# Fitting a minibinder to an exposed strand of a PilZ domain protein

The surface covered by this 69-residue minibinder consisted of an exposed β-strand, the loop leading into it and a neighboring helix. The target was a PilZ domain-containing protein from Thalassolituus. All structures and binding effects described here were computed rather than measured, so they may be mistaken.

Target sequence: MPNDVIDKMAESPKSSNPTQIGSSDDALINDFKIVFKRRDWLCIFHGDQDGQLSWLSTEGLVVTAAKRLPVGCQVWISLRSPYHILHRIPADIVRAEPCKNSFRYSMRFQLEELPEEGRRGARMVLQQLTHSLQH

Starting binder: MSKKEFELSDYYIFVAPEDEEGEPVDMDEVIEAIEKEEIKSPEDFKKAIENYFKKKGYKNVYVYYSKKQ

Co-folded model of the target and the binder:
Amino acid sequence: MPNDVIDKMAESPKSSNPTQIGSSDDALINDFKIVFKRRDWLCIFHGDQDGQLSWLSTEGLVVTAAKRLPVGCQVWISLRSPYHILHRIPADIVRAEPCKNSFRYSMRFQLEELPEEGRRGARMVLQQLTHSLQH
Amino acid sequence: MSKKEFELSDYYIFVAPEDEEGEPVDMDEVIEAIEKEEIKSPEDFKKAIENYFKKKGYKNVYVYYSKKQ
């Protein structure tokens, strides 16, 4: 007798921040392994932490991880796919959102800190990785 | 202070195939094998990577390494 009165919230779909490309929470990037670690002097008190990658581009990534790090924190990122290694990419945290028992970090790569040859190499590997994900 | 052996953590390392697809690579296998071989130099590390990718059907693989500073 009662219809589902709320037929659908005709909410603006993908409301607002189209920051994620082709990803959804149901389609985690499970074949990629990501680890990151603080780069400052406090790194002696903090080990690497594993994360779950949910978005990747040539400019940055989004990762969920358990340990709290502040916005502005500089990190080393190590990212591996079945075919690729990006070990020790410099980056910084530009956004942190708490969720459940973890934090969702948006990180921006700082490739300018690499030597020029390494910067070009890192960009090439990132382009290959992001191309495979965007299809 | 005594000189340390080659450590991957001392380096930036970037690896990617440069040509047509071979079989899928398992990076955990690659890293584990490299550690068991007691690689003593970055040149030996690069050769180990190249050999693994060739075994998987790739003709060329890009390997970059540089010591962190």

The binder's first strand paired with the target's, with I13 and V15 making backbone hydrogen bonds to target H87 and I85. Each mutant was built on and compared with the template, meaning the best design so far. All mutations were in the binder.

## Binder loops and the paired strand

S9D/Y58W was predicted to be favorable for binding. Binder loop residue S9 had only grazed target H87 and R88, whereas the aspartate formed salt bridges with target K37 and R88. In another loop, W58 lay against target Y83 as the tyrosine had. Placing an acid beside two basic residues was a plausible source of the gain, but the larger ring could also have contributed. Both mutations entered the template.

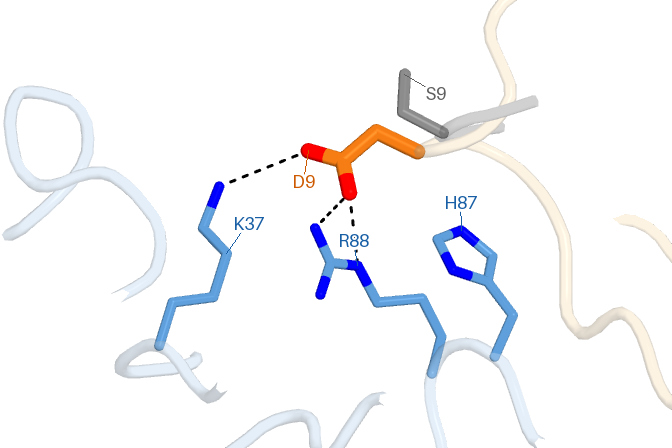
S9D is shown with the old side chain in gray, the new one in orange, and target K37, H87 and R88 in blue. In every panel, a dashed line is a polar contact in that particular model; the text counts only contacts that most of the models share.

A16Q/Y62Q brought a large loss in predicted affinity. A16, on the first strand, had sat just within reach of target H84, V125 and their neighbors, while Y62, on the second, had covered G121 and M124 of the target helix. The mutant could not be placed reliably on the target, so crowding at 16 and loss of the ring at 62 remained guesses.

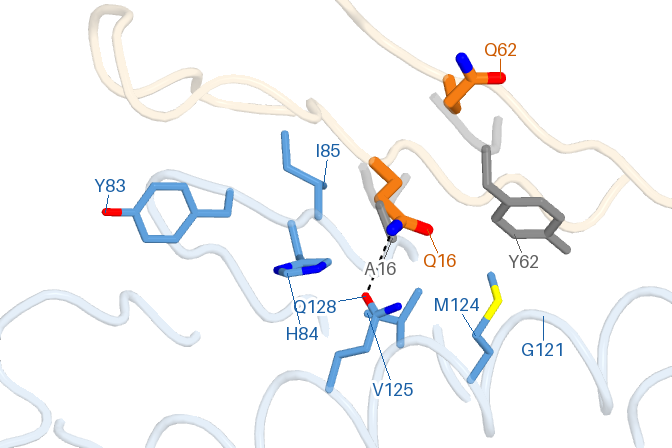
A16Q/Y62Q is shown with target Y83, H84, I85, G121, M124, V125 and Q128.

E38D performed better than the template in the predictions and was kept. Neither acid at this loop position made lasting contact with the target, although binder M27 gained a contact with target H84. The shorter side chain may have adjusted the loop, but no direct contact explained the gain.

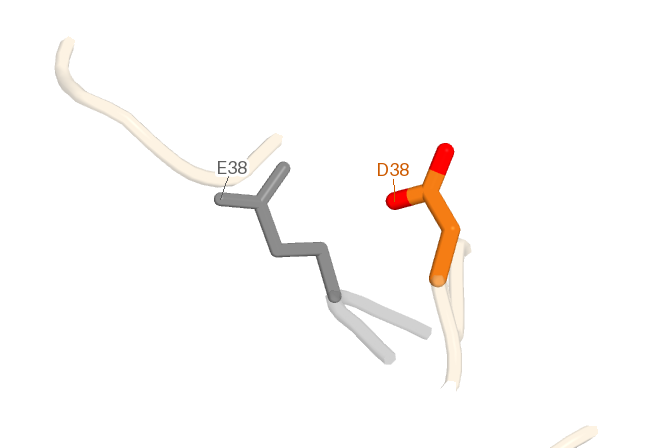
E38D is shown with no target residue close enough to draw.

With I13F, the modelled complex was about as stable as before, and the template kept its isoleucine. The backbone hydrogen bond to target H87 survived, while packing against that histidine passed from position 13 to binder L8. Binder D9 lost its salt bridge to target K37. Strand pairing uses main-chain atoms, which may be why the swap was tolerated.

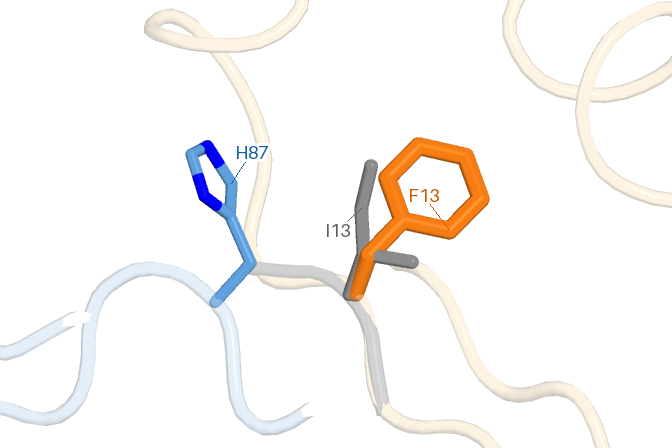
I13F is shown beside target H87.

## The target's Y83 loop and helix face

V25N was computed to be unfavorable. The loop valine had rested against target Y83, and the asparagine traded that contact for a backbone hydrogen bond to target P82. Binder P24 picked up Y83, but binder M27 lost its own backbone bond to P82 and its contact with target H84. The new hydrogen bond thus seemed only to replace an old one, at the cost of nonpolar packing.

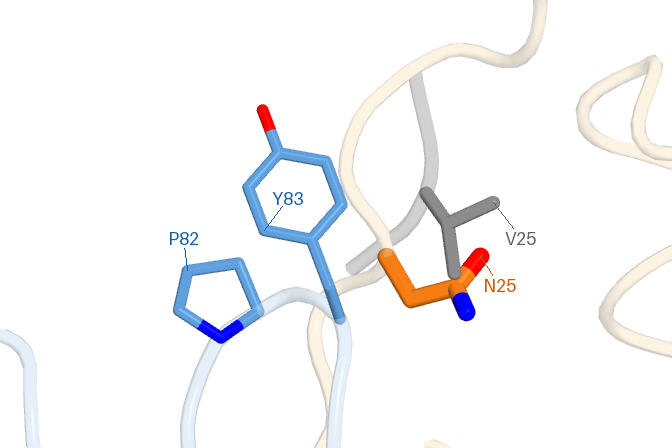
V25N is shown beside target P82 and Y83.

V25K/W58Y gave a steep drop in predicted affinity. The lysine left target Y83 and only skimmed P82, with binder P24 again moving onto the ring. The restored Y58 still touched target Y83, and binder Y12 lost target P115. As with V25N, a polar residue appeared to be a poor substitute for valine, though removing the tryptophan may have added to the damage.

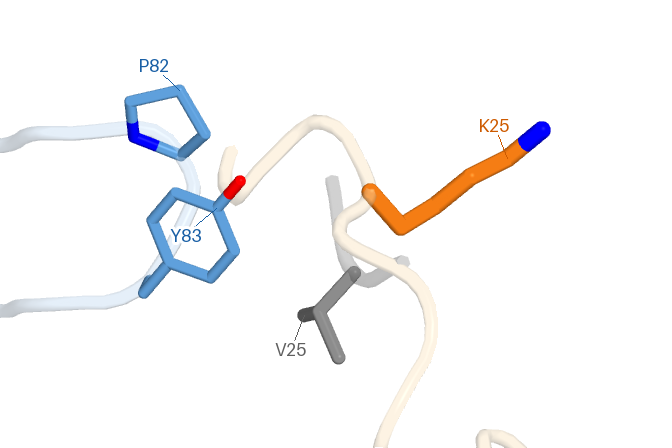
V25K is shown next to target P82 and Y83.

I31E/Y62E was predicted to perform far worse than the template. I31, on the binder's first helix, had leaned on target R80, and Y62 had covered target G121 and M124. No trustworthy arrangement of the complex emerged. Burying a carboxylate costs it its surrounding water, which could have been a problem at either site.

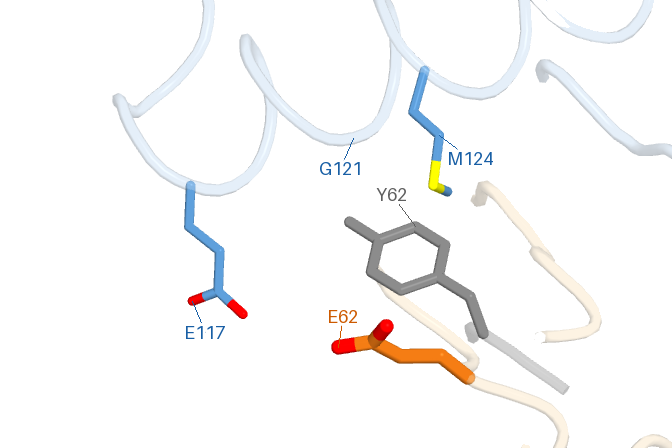
Y62E is laid onto the earlier design's pose, with target E117, G121 and M124.

With Y62D/K68W, the complex was expected to be much less stable. The short aspartate hardly reached target M124 and no longer covered G121. Near the binder's C-terminus, K68 had touched target W76 and R88 despite sharing the arginine's charge, and the tryptophan settled on target P90 and L114 instead. Binder Y12 also lost target W76, and binder D9 lost its bridge to target K37. Any relief from charge repulsion was apparently outweighed.

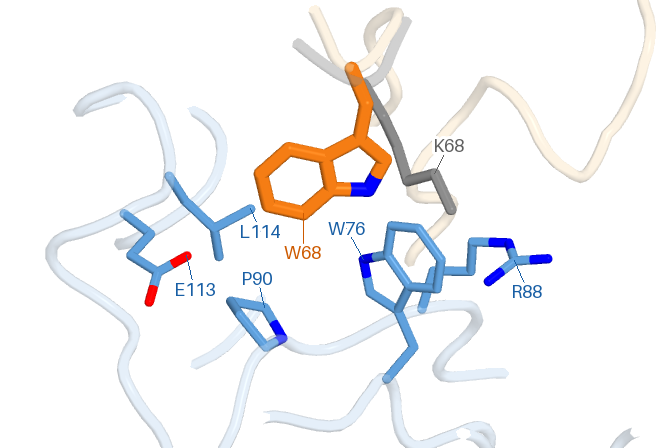
K68W is shown among target W76, R88, P90, E113 and L114.

## The basic residues and the groove between strand and helix

Y11F/D28E came out strongly unfavorable in the predictions. Either ring at strand position 11 made only glancing contact with target H87 and R88. On the first helix, D28 had formed salt bridges with target K33 and R80, and the glutamate kept neither. Binder D9 also lost its bridge to target R88. Side-chain length may have mattered as well as charge at 28, although Y11F could not be excluded as a cause.

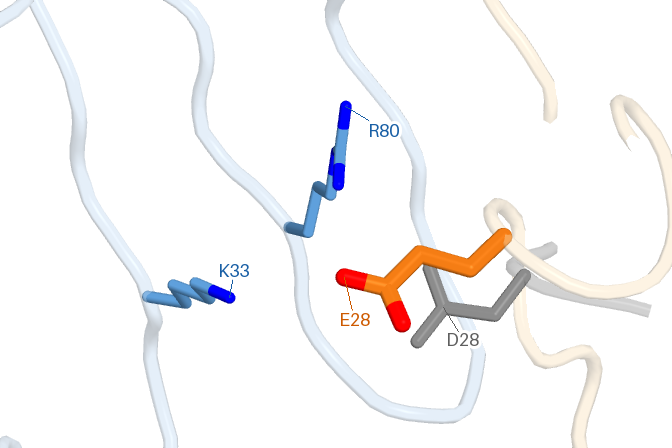
D28E is shown near target K33 and R80, with the old binder laid onto the new pose.

F14S/D28I caused a large loss of computed affinity. F14 had reached from the first strand into the groove between the target's strand and helix, contacting L86, I89, L114, G118 and A122. Serine touched only target G121. The isoleucine at 28 lay against target R80 and S81 but could not form salt bridges. The mutant gave up both a hydrophobic anchor and charge pairing, and either could have been costly.

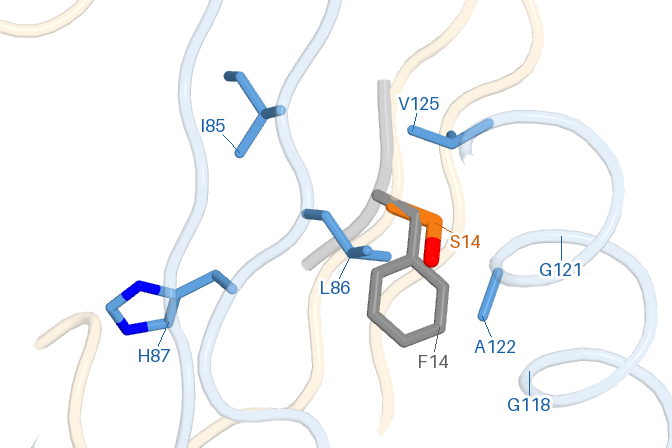
F14S is shown with target I85, L86, H87, G118, G121, A122 and V125.

V15L/D26V fared far worse than the template in the modelling. Leucine kept valine's backbone bond and packing with target I85. Loop residue D26 had scarcely met target P82, whereas V26 lay on target Y83. Around them, binder P17 lost Y83, and binder F14 exchanged target I89 for G121. Added nonpolar contact seemed to come at the expense of the existing fit.

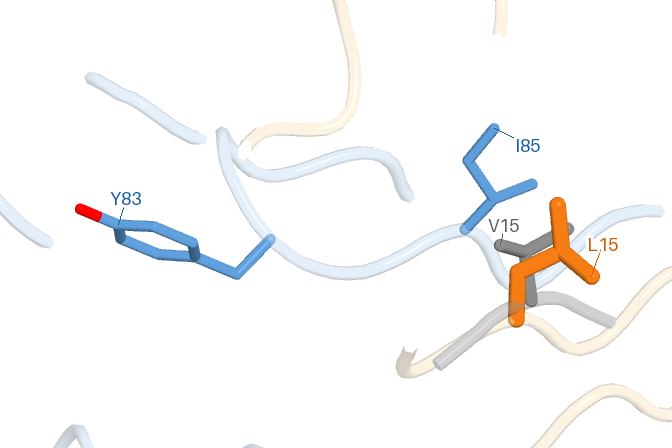
V15L is shown beside target Y83 and I85.

With V15I alone, the predicted complex was less stable. Isoleucine also preserved both interactions with target I85, yet binder Y12, V25 and M27 lost their respective contacts with target P115, Y83 and R80. Taken with the leucine mutant, this suggested that even one extra carbon here could nudge the binder out of position.

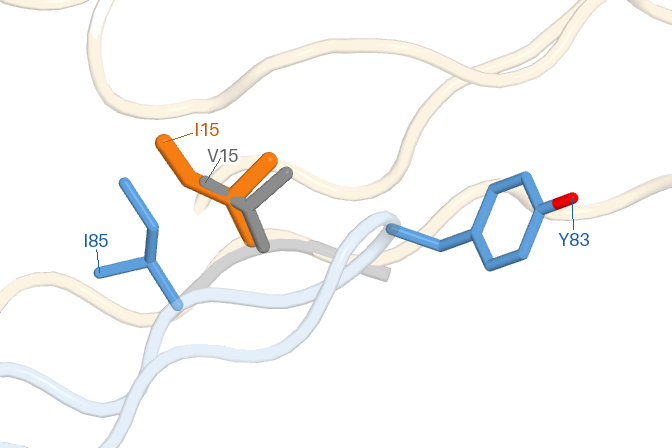
V15I is shown next to target Y83 and I85.

F14I/P24Y was predicted to be highly unfavorable. Isoleucine retained target L86, G118 and A122 and added G121, but fell short of I89 and L114. In the binder loop, P24 had been at the fringe of target Y83, and the tyrosine rested on target P82. A branched aliphatic residue probably could not fill the groove as the ring had, though removing proline may also have loosened the loop.

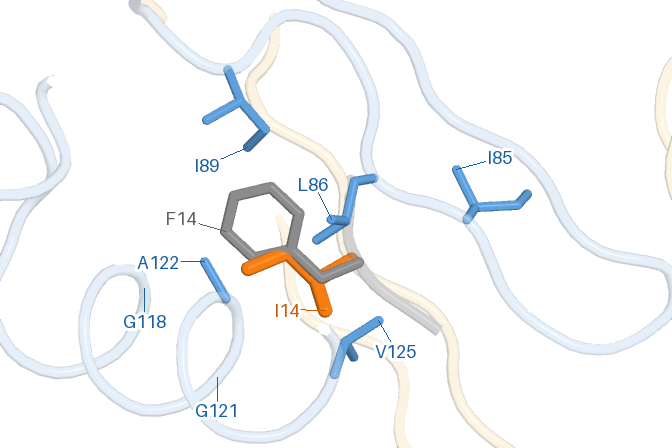
F14I is shown among target I85, L86, I89, G118, G121, A122 and V125.

F14V/P24L led to a large fall in predicted affinity. The binding mode was too uncertain for new contacts to be read. Valine is smaller still than isoleucine, so an underfilled groove fitted this result too, but the proline was again replaced at the same time.

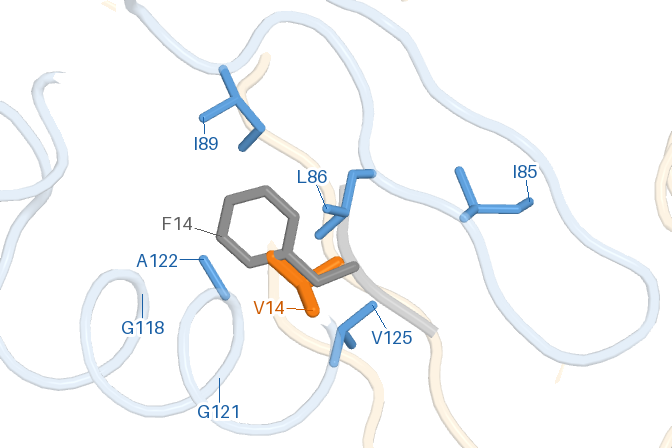
F14V is shown with target I85, L86, I89, G118, G121, A122 and V125.

## Around target R80, W76 and M124

I31E on its own was predicted to do far worse than the template. Isoleucine had packed against target R80, but the glutamate found no steady partner on the target despite carrying the opposite charge. Binder D9 lost its salt bridge to target R88, and binder F14 and V25 lost target I89 and Y83, respectively. Position 31 probably needed nonpolar bulk, perhaps to seat the binder's own helix. This mutation alone could have accounted for the earlier I31E/Y62E result.

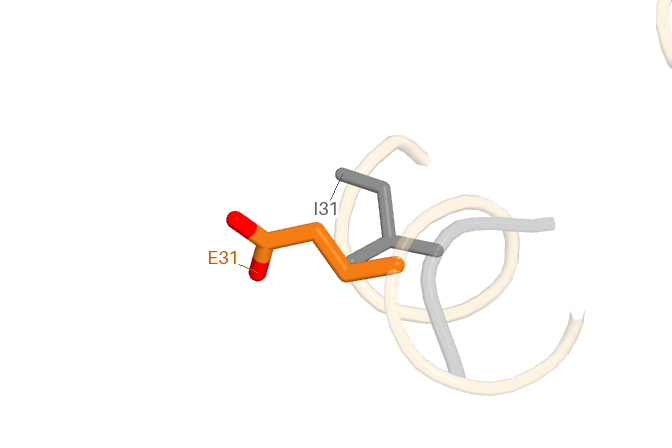
I31E is shown with the old binder laid onto the new pose and no target residue near enough to draw.

With Y12L/F53M, the modelled complex became less stable. On the first strand, Y12 had spanned target W76, R88, L114 and P115, while leucine reached only W76 and R88. Position 53, on the second helix, stayed marginal to target Y83 with either residue, but binder V25 lost Y83 and binder M27 lost target R80. The shorter reach at 12 and altered packing within the binder were both possible causes.

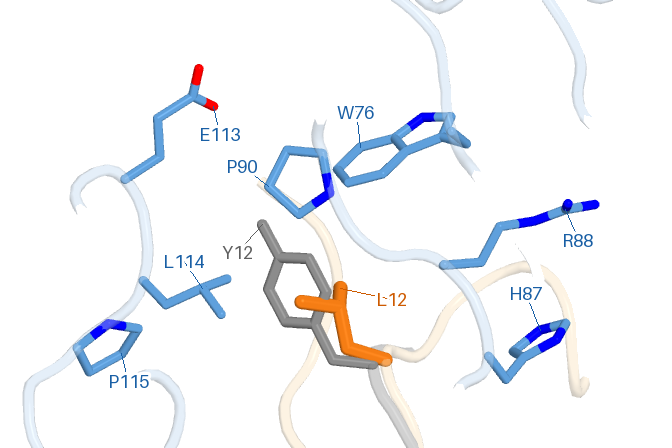
Y12L is shown among target W76, H87, R88, P90, E113, L114 and P115.

D26E was unfavorable by prediction. The aspartate had only brushed target P82, and the glutamate made no persistent contact. Its neighbors changed more: binder V25 gave up target Y83 to binder P24, and binder M27 lost both its packing on target R80 and its backbone bond to P82. Aspartate often caps the start of a helix, so D26 may have been holding this stretch of the binder in shape.

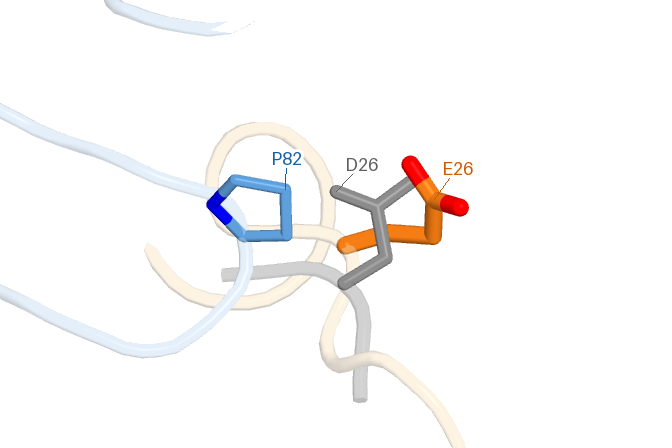
D26E is shown near target P82.

Y12R/F45D produced a severe loss in predicted affinity, with no dependable model of the complex. Arginine replaced a ring that had lain against target R88, where a positive charge could have been repelled. F45, on the second helix, had no regular target contact, and an aspartate there may have disrupted the binder's core. The two effects could not be separated.

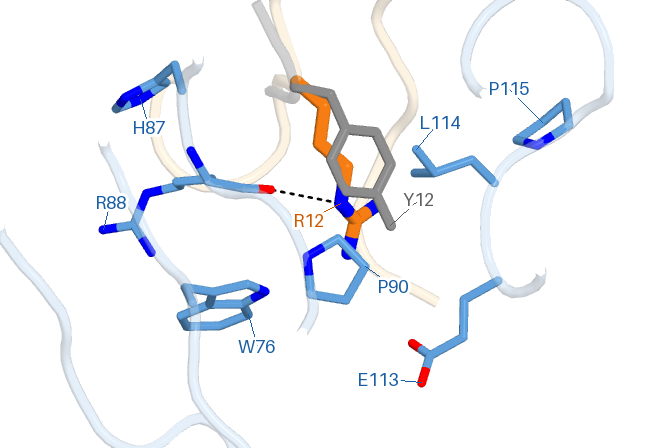
Y12R is shown with target W76, H87, R88, P90, E113, L114 and P115.

G22S/Y62F was computed to perform much worse than the template. Phenylalanine covered target G121 and M124 as tyrosine had. Loop residue G22 had been clear of the target, and serine came just within range of target Y83, while binder V25 lost its hold on that ring. These small changes did not explain so large a drop. Either glycine's backbone freedom or the tyrosine hydroxyl might have mattered.

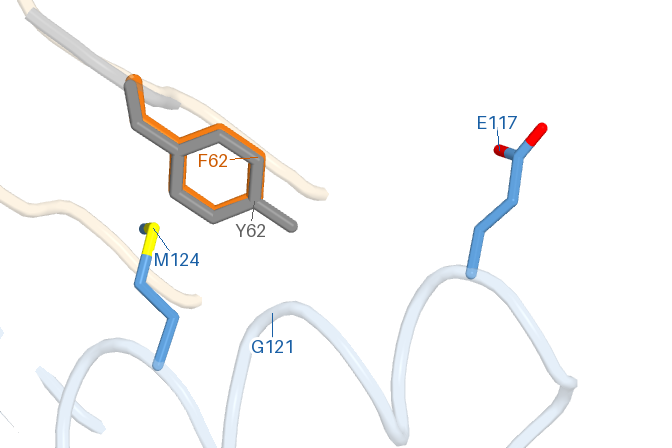
Y62F is shown beside target E117, G121 and M124.

## The whole interface

The best design was S9D/E38D/Y58W. It was predicted to bind far better than the starting binder, and its interface was modelled with confidence.

Final binder: MSKKEFELDDYYIFVAPEDEEGEPVDMDEVIEAIEKEDIKSPEDFKKAIENYFKKKGWKNVYVYYSKKQ

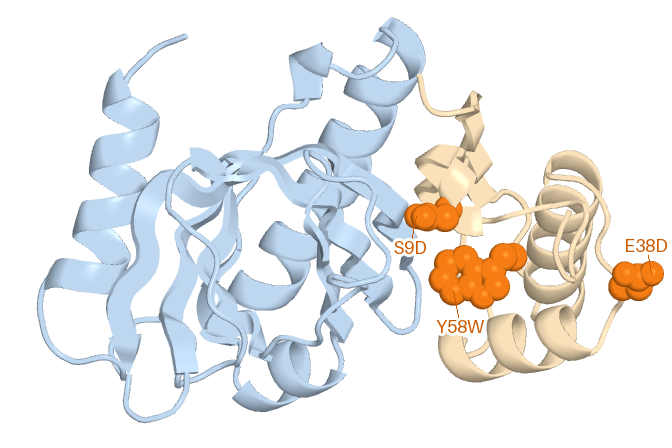
The final complex is shown with the target in pale blue, the binder in pale orange, and the side chains changed by S9D/E38D/Y58W as orange spheres.

The predictions favored a binder strand paired with target I85 and H87, with a compact valine at 15 and either isoleucine or phenylalanine at 13. Aromatic residues carried much of the packing: F14 in the groove, Y12 between target W76 and P115, Y62 and Y64 along the target helix, and W58 on target Y83. Nonpolar V25, M27 and I31 covered the target's stretch from R80 to I85. Aspartates met the basic residues, with D9 at target K37 and R88, and D28 at target K33 and R80. Aspartate was also preferred to glutamate at binder positions 26 and 38, despite little or no target contact.

The clearest things to avoid, each predicted from a single mutation, were extra bulk at 15, a polar asparagine at 25, a longer acid at 26 and a negative charge at 31. The predictions also argued against replacing binder Y12, F14, D28 or Y62, though that evidence came entirely from double mutants.